Reshaping a minibinder against a Heyndrickxia DUF309 protein

The target is a DUF309 domain-containing protein from Heyndrickxia: MVTKAFIQYLVHFHGDRDYFECHEILEDHWKQQDARNRDSIWIAFIQLAVSLYHYRRKNLIGGIRMMEKALQRFIHKKDQLLLLKIDVDDLISKINIVLDKMKTNQDYEPIQIKIDDQQLLDICKEECKKLGVTWGGKEDLSNDPIIHRHILRDRSTVENERFLSSVIKKMERDEGKFINN

The starting design is a 92-residue helical minibinder: SRIERRRRRIERILRRFARRNAGSPVLQRLVREIIKFLRRLLRRARTERQRRRIIRKFRRFVEDYFERNPNLTPNQLIIAFADFIEFGFFFD

Backbone model:
């Protein structure tokens, strides 16, 4: 039985496509287990979600960087992926396809992490029902709160100065995150 | 030191970018804030390992967005900086 945190990650990854929440869930889980473990499989799933978050928002530079890091970790941790009931070859194949799409500036499309365990899949689908979403359903690209959770869209020159000011304030609040990690 | 040489290299990329964008006050401010943030983090780091990680994250961020991709708009660069602040641990 996989952990509750990973089930919630899969539910948000496939249900409402809330990749920012995916990253929050597994970051908290990773810190609870061992925040010093920089070789963790959870970092790979975080990087996967963050990559798709960037890709959906047309930030291809960030998307490619994160996905390349996720790919390298998944390749080196195939045994751990098998223990998590993930179809390893399918996941690696889909990641390579997404990388090619990003590098050739193709439009974002969601992917599915193929689960090789019917019991886990049933649990995930039941959790999606509780959340009011459909596992593997079509993504609503007009859902601005989910797509732009931490950052807003393009702005005029005057708005860019205000935007930068807000980013600097967030930087000052989050400084410890960079030092301690 | 090796950390100091690497910091100076990162700052050199940023200052070159700033010179190419002298007509954009917001980009001038962005570059100054990135340099200030880098220097502050290096002063507050307690271990050499922390300093090496900070340098690696900033080098990758600065090379990707300020050197290798010359056509990014001010908005895209501010977004990239916000993303770096939020997800910077995973940039490495």
């Amino acid at each position: 039985m996989v952990t509750k945190a990973f089930i919630q990650y899969l539910v948000h990854f496939h249900g409402d496509r809330d990749y920012f929440e995916c990253h929050e869930i597994l970051e908290d889980h990773w810190k609870q287990q061992d925040a010093r473990n920089r070789d963790s499989i959870w970092i790979a799933f975080i990087q996967l979600a963050v990559s798709l978050y960037h890709y959906r928002r047309k930030n291809l530079i960030g998307g490619i960087r994160m996905m390349e890091k996720a790919l390298q970790r998944f390749i080196h941790k195939k045994d751990q992926l098998l223990l998590l009931k993930i179809d390893v070859d399918d996941l690696i194949s889909k990641i390579n396809i997404v990388l090619d799409k990003m590098k050739t500036n193709q439009d974002y499309e969601p992917i599915q992490i193929k689960i090789d365990d019917q019991q886990l899949l049933d649990i995930c689908k039941e959790e999606c029902k509780k959340l009011g979403v459909t596992w593997g359903g079509k993504e609503d690209l007009s859902n601005d709160p989910i797509i732009h959770r931490h950052i807003l869209r393009d702005r005029s020159t005057v708005e860019n100065e205000r935007f930068l000011s807000s980013v600097i304030k967030k930087m000052e609040r989050d400084e410890g995150k960079f030092i301690n990690n | 030191s090796r950390i100091e040489r690497r910091r100076r290299r990162i700052e050199r990329i940023l200052r070159r970018f700033a010179r190419r964008n002298a007509g954009s006050p917001v980009l001038q401010r962005l570059v100054r804030e990135i340099i200030k943030f880098l220097r502050r983090l290096l002063r507050r780091a307690r271990t050499e390992r922390q300093r090496r990680r900070i340098i690696r994250k900033f080098r990758r961020f600065v090379e990707d967005y300020f050197e290798r991709n010359p056509n990014l708009t001010p908005n895209q660069l501010i977004i990239a900086f916000a993303d770096f602040i939020e997800f910077g641990f995973f940039f490495d």

All structures and binding outcomes here are predictions from modeled complexes, not measurements.

The binder's second helix lies along the target from N160 to I179. Its third helix meets target N59, I61, R65 and F178, while its fourth runs from target F163 toward F20, H54 and M66. Each design alters the template, the best binder so far, and is compared with it.

How would you classify the effect of Y65→W on affinity: enhancing, neutral or detrimental?

Prediction: Detrimental. In the third helix, tyrosine hydrogen-bonds to target N59 and the backbone of G62. Tryptophan rests against N59 and I61 without those bonds, suggesting that the hydroxyl matters more than ring size.

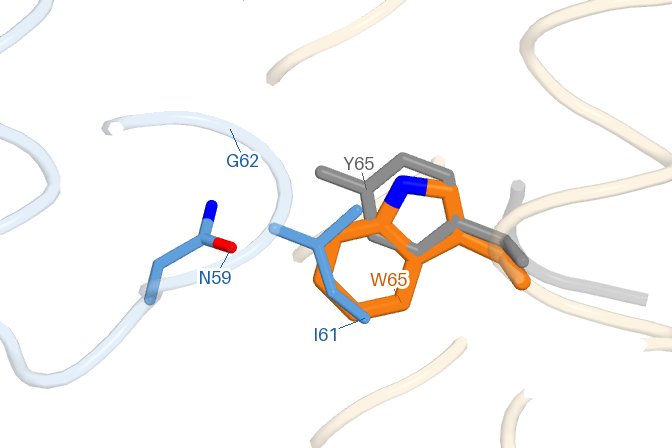
Y65→W beside target N59, I61 and G62, with the old side chain gray, the new one orange and target residues blue. In every panel, a dashed line is a polar contact in that particular model; the text counts only contacts that most of the models share.

How is binding affected by E33→D?

Prediction: Negatively. Both acids touch target I168 from the second helix. With the shorter one, binder F81 trades target M171 for L164 and I168, and binder I85 leaves target K170. The cost may lie in this rearranged packing.

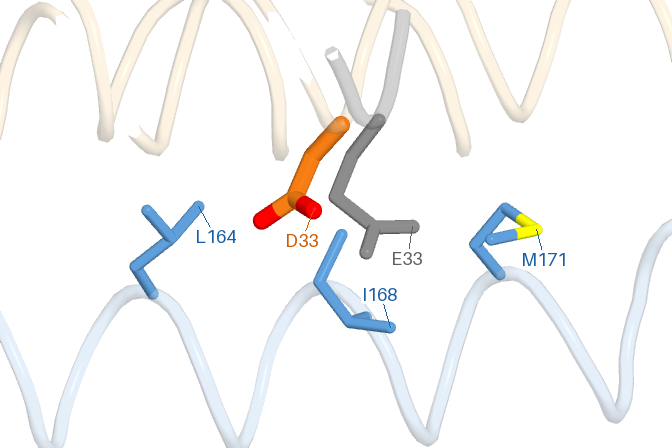
E33→D near target L164, I168 and M171.

Would F87→H make the binder hold the target any differently?

Prediction: Yes, more weakly. This fourth-helix phenylalanine nestles among target F20, H23, V50, Y53 and H54. Histidine loses H23 and H54, and being smaller and more polar, probably fills this largely aromatic pocket less well.

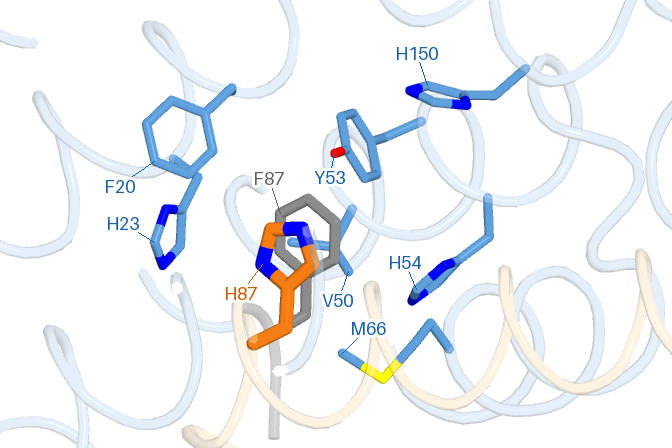
F87→H among target F20, H23, V50, Y53 and H54.

Will the target be bound less tightly after R29→S + R68→D?

Prediction: Yes, less tightly. Binder R29 forms a salt bridge with target E161 and a hydrogen bond with S165, whereas serine only grazes L164. Aspartate at 68 removes a positive charge near target R65 but finds no lasting partner. Losing arginine's reach at 29 is the likelier cause, though neither change is tried alone.

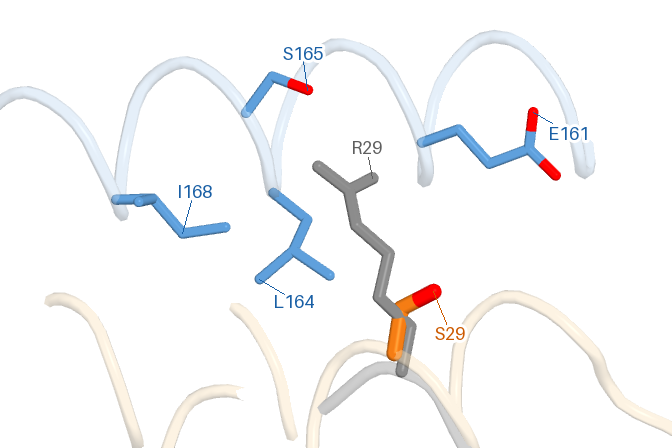
R29→S beside target E161, L164 and S165.

I'm curious: does F58→S leave the target bound more firmly?

Prediction: No, less firmly. The third-helix phenylalanine only brushes target F178, and serine makes no stable contact. Binder R40 and L41 also lose packing against target E175, so the ring may help hold the binder's helices in position.

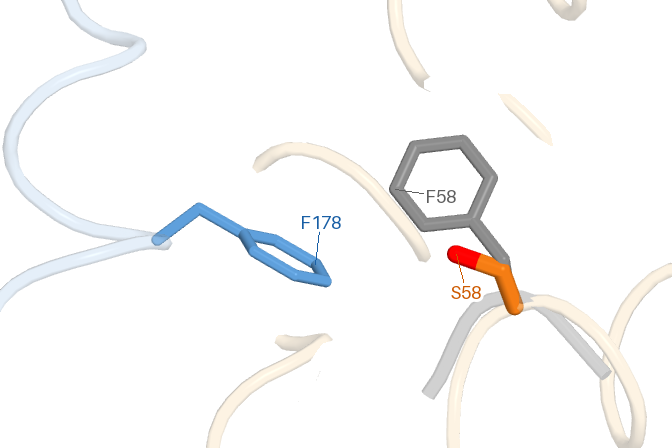
F58→S near target F178.

Is L41→F enhancing, neutral or detrimental for affinity?

Prediction: Neutral. Phenylalanine keeps leucine's contacts with target E175, F178 and I179 and adds M171. Its second-helix neighbor F37 shifts off target F178 toward I168 and E172, so gains and losses may cancel. The template stays.

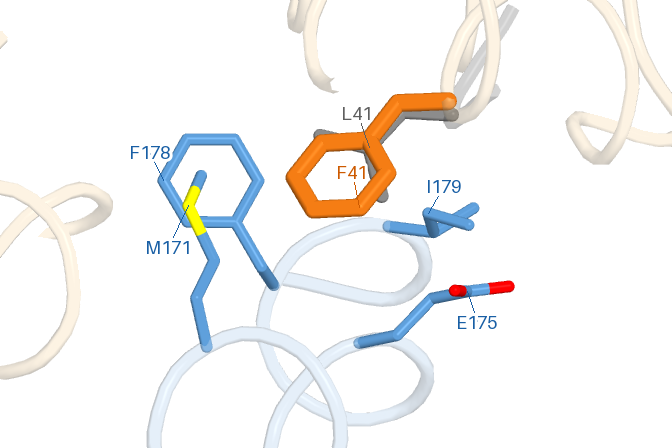
L41→F against target M171, E175, F178 and I179.

How does L30→D + F81→W + F90→D affect binding?

Prediction: Very negatively. No reliable bound arrangement emerges, so the new contacts are unknown. In the template, L30 touches target L164, F81 meets V167 and M171, and F90 lies against E27, I43, I46 and M66. Burying acids on these mostly oily surfaces is plausibly costly, and tryptophan may crowd its site, but the effects cannot be separated.

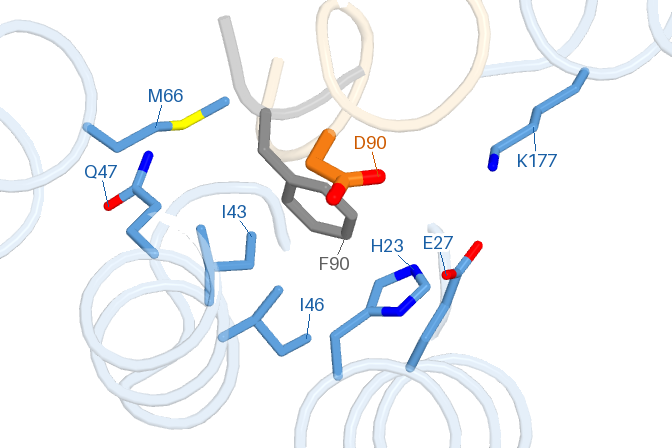
F90→D near target E27, I43, I46 and M66, with the variant laid onto the template's pose.

Would R46→Q + N75→Y + D83→V bind any differently from the template?

Prediction: Yes, more weakly. Loop position 46 stays clear of the target. Tyrosine at 75 swaps a hydrogen bond to target N160 for packing on R155 and F163. Valine at 83 still touches target H54 but forfeits aspartate's salt bridge to R57 and hydrogen bonds to N59 and H150. That lost polar network is the leading suspect.

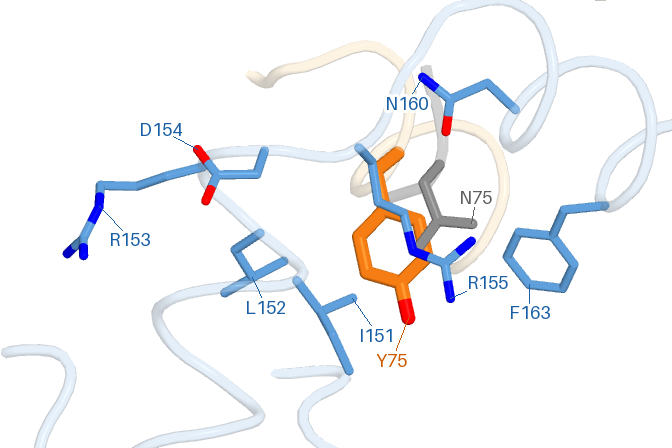
N75→Y near target R155, N160 and F163.

Will N75→F loosen the hold on the target?

Prediction: No, it tightens it. Early in the fourth helix, phenylalanine gives up the hydrogen bond to target N160 and settles against R149, H150, R155 and F163. Broad packing apparently outweighs that bond, which also suggests that the aromatic ring was not the previous design's problem. This becomes the template.

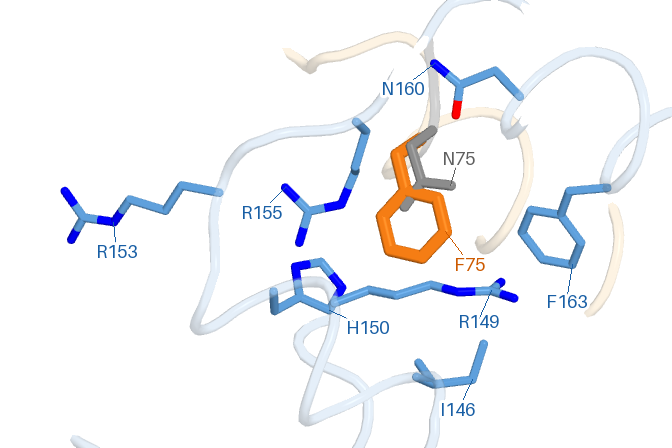
N75→F among target R149, H150, R155, N160 and F163.

Do you think R44→K + F75→R + A82→E leaves the target held more firmly?

Prediction: No, about as firmly. Lysine preserves the salt bridge to target E175. Arginine at 75 exchanges the ring's contacts for target D154, while glutamate at 82, where alanine only touched V167, pairs with target R57 and K170. A loss at 75 may offset a gain at 82. None of the changes is kept.

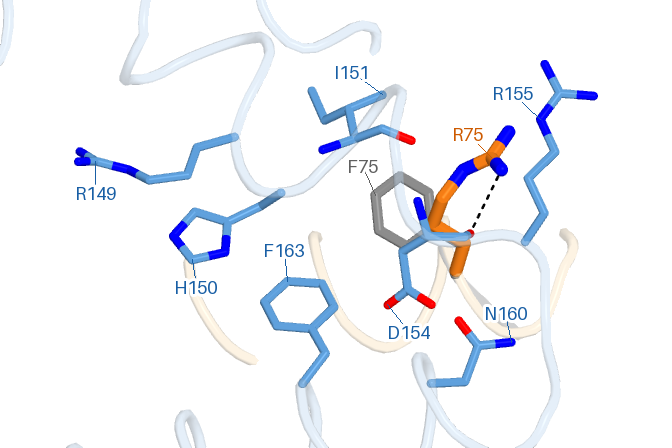
F75→R near target R149, D154, R155 and F163.

Would you class Q76→S as enhancing, neutral or detrimental for affinity?

Prediction: Neutral. Neither side chain engages the target consistently from this fourth-helix position, so little seems to be at stake. The template keeps glutamine.

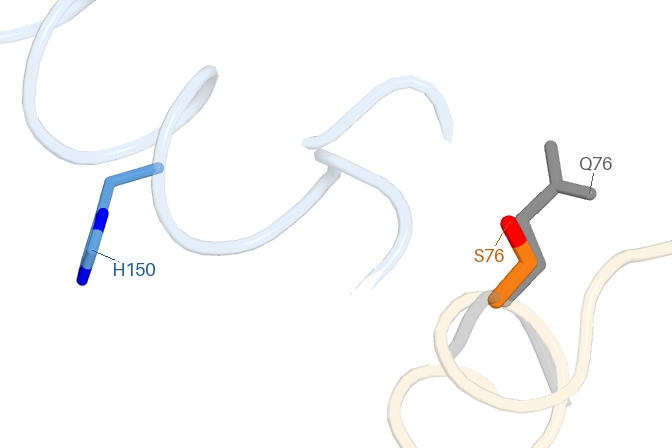
Q76→S near target H150.

How is binding affected by E33→Y + E86→Y?

Prediction: Very negatively. Tyrosine at 33 still touches target I168. At 86, tyrosine keeps contact with target F20 and removes a negative charge near D174, but sacrifices the salt bridges to K170 and K177. Binder K57 and F58 also leave target F178. The lost charge pairing may contribute, though either change could be responsible.

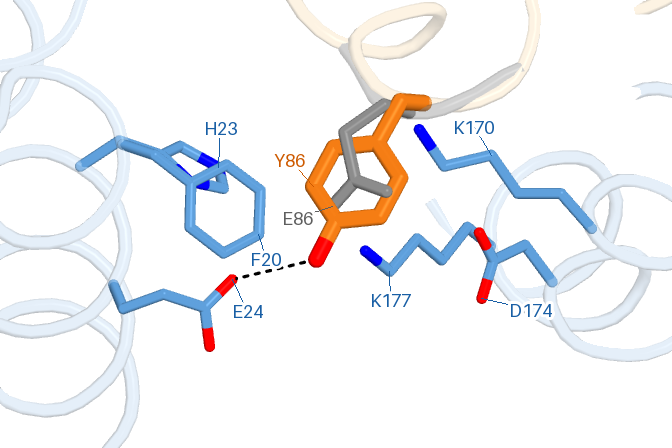
E86→Y among target F20, K170, D174 and K177.

Would E33→R + L41→Y alter how strongly the target is bound?

Prediction: Yes, it is bound much more weakly. Arginine still meets target I168, and tyrosine reaches the same residues that phenylalanine did at 41. Binder F37 loses target E175 and F178, but the contacts hardly explain so large a drop. The tolerance of phenylalanine points toward the charge reversal at 33 or the added hydroxyl.

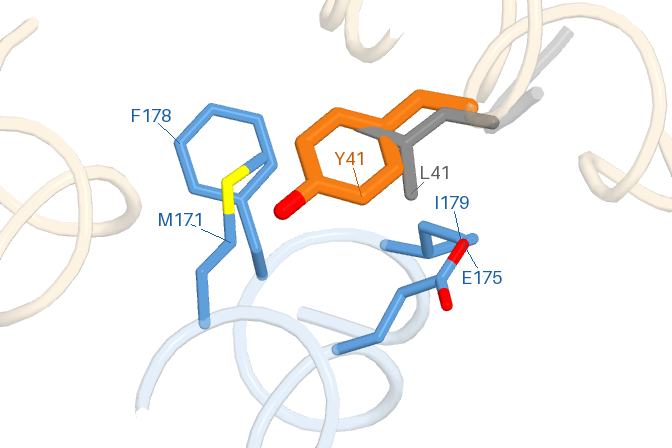
L41→Y against target M171, E175, F178 and I179.

Will the target be bound less tightly after A82→E + F89→Y?

Prediction: No, more tightly. Glutamate again forms salt bridges with target R57 and K170 while retaining V167, now with F75 in place. The ring at 89 moves from target W30, R38 and N181 to R65. The charge pairing is an appealing explanation, but neither change is isolated. Both enter the template.

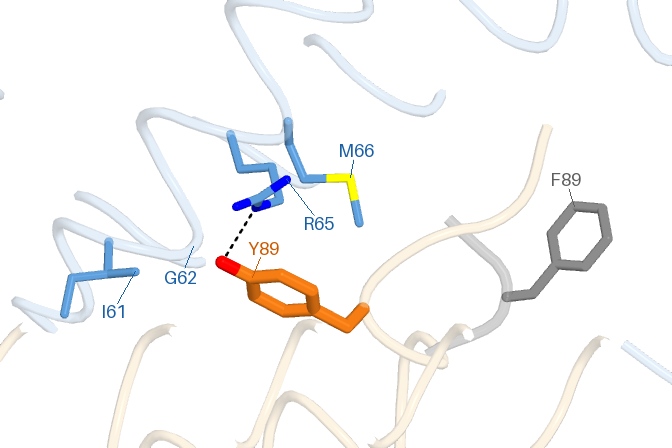
F89→Y near target I61, R65 and M66, with the earlier binder laid onto the variant's pose.

I'd value your view: does F37→Y + F75→M + F91→L give a firmer hold?

Prediction: Yes, firmer. Tyrosine at 37 keeps target M171 and F178 but leaves E175. Methionine at 75 retains target F163 and trades I151 and R155 for R149. Leucine at 91 rests on target M66, where phenylalanine had only skimmed Q47. Binder Y89 also moves onto target F178. Better-fitting nonpolar side chains may help, although no single change can take the credit. All three are kept.

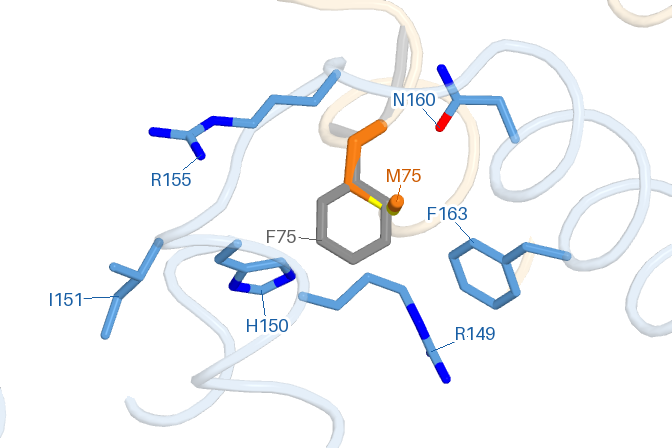
F75→M near target R149, I151, R155 and F163.

That design is the best overall. It carries F37→Y + N75→M + A82→E + F89→Y + F91→L and is predicted to bind far more strongly than the start, through a confidently modeled interface.

Its sequence is: SRIERRRRRIERILRRFARRNAGSPVLQRLVREIIKYLRRLLRRARTERQRRRIIRKFRRFVEDYFERNPNLTPMQLIIAFEDFIEFGYFLD

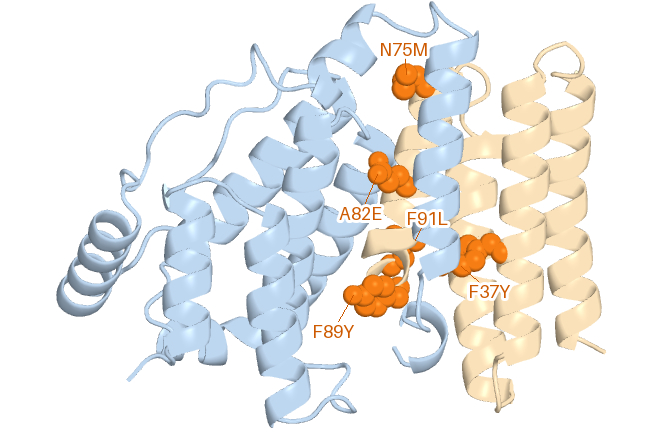
The final complex, with the target pale blue, the binder pale orange and side chains that differ from the start as orange spheres.

The predictions favor a binder whose fourth helix combines nonpolar packing with well-placed acids. They point to phenylalanine at 87 for the target's aromatic pocket, phenylalanine or methionine at 75 against target F163, and tyrosine at 65 for hydrogen bonds to target N59 and G62. Binder E33 and F58 are worth keeping despite their modest contacts.

Evidence from combined changes also favors acids at 82, 83 and 86 facing target R57, K170 and K177, arginine at 29 opposite target E161, and oily side chains at 30, 81, 90 and 91. Position 41 accepts leucine or phenylalanine, and 76 accepts glutamine or serine. The predictions argue against putting acids on hydrophobic patches, shrinking F58 or F87 to polar residues, and trading established polar bonds for bulk, except at 75, where the target offers a broad surface to pack against.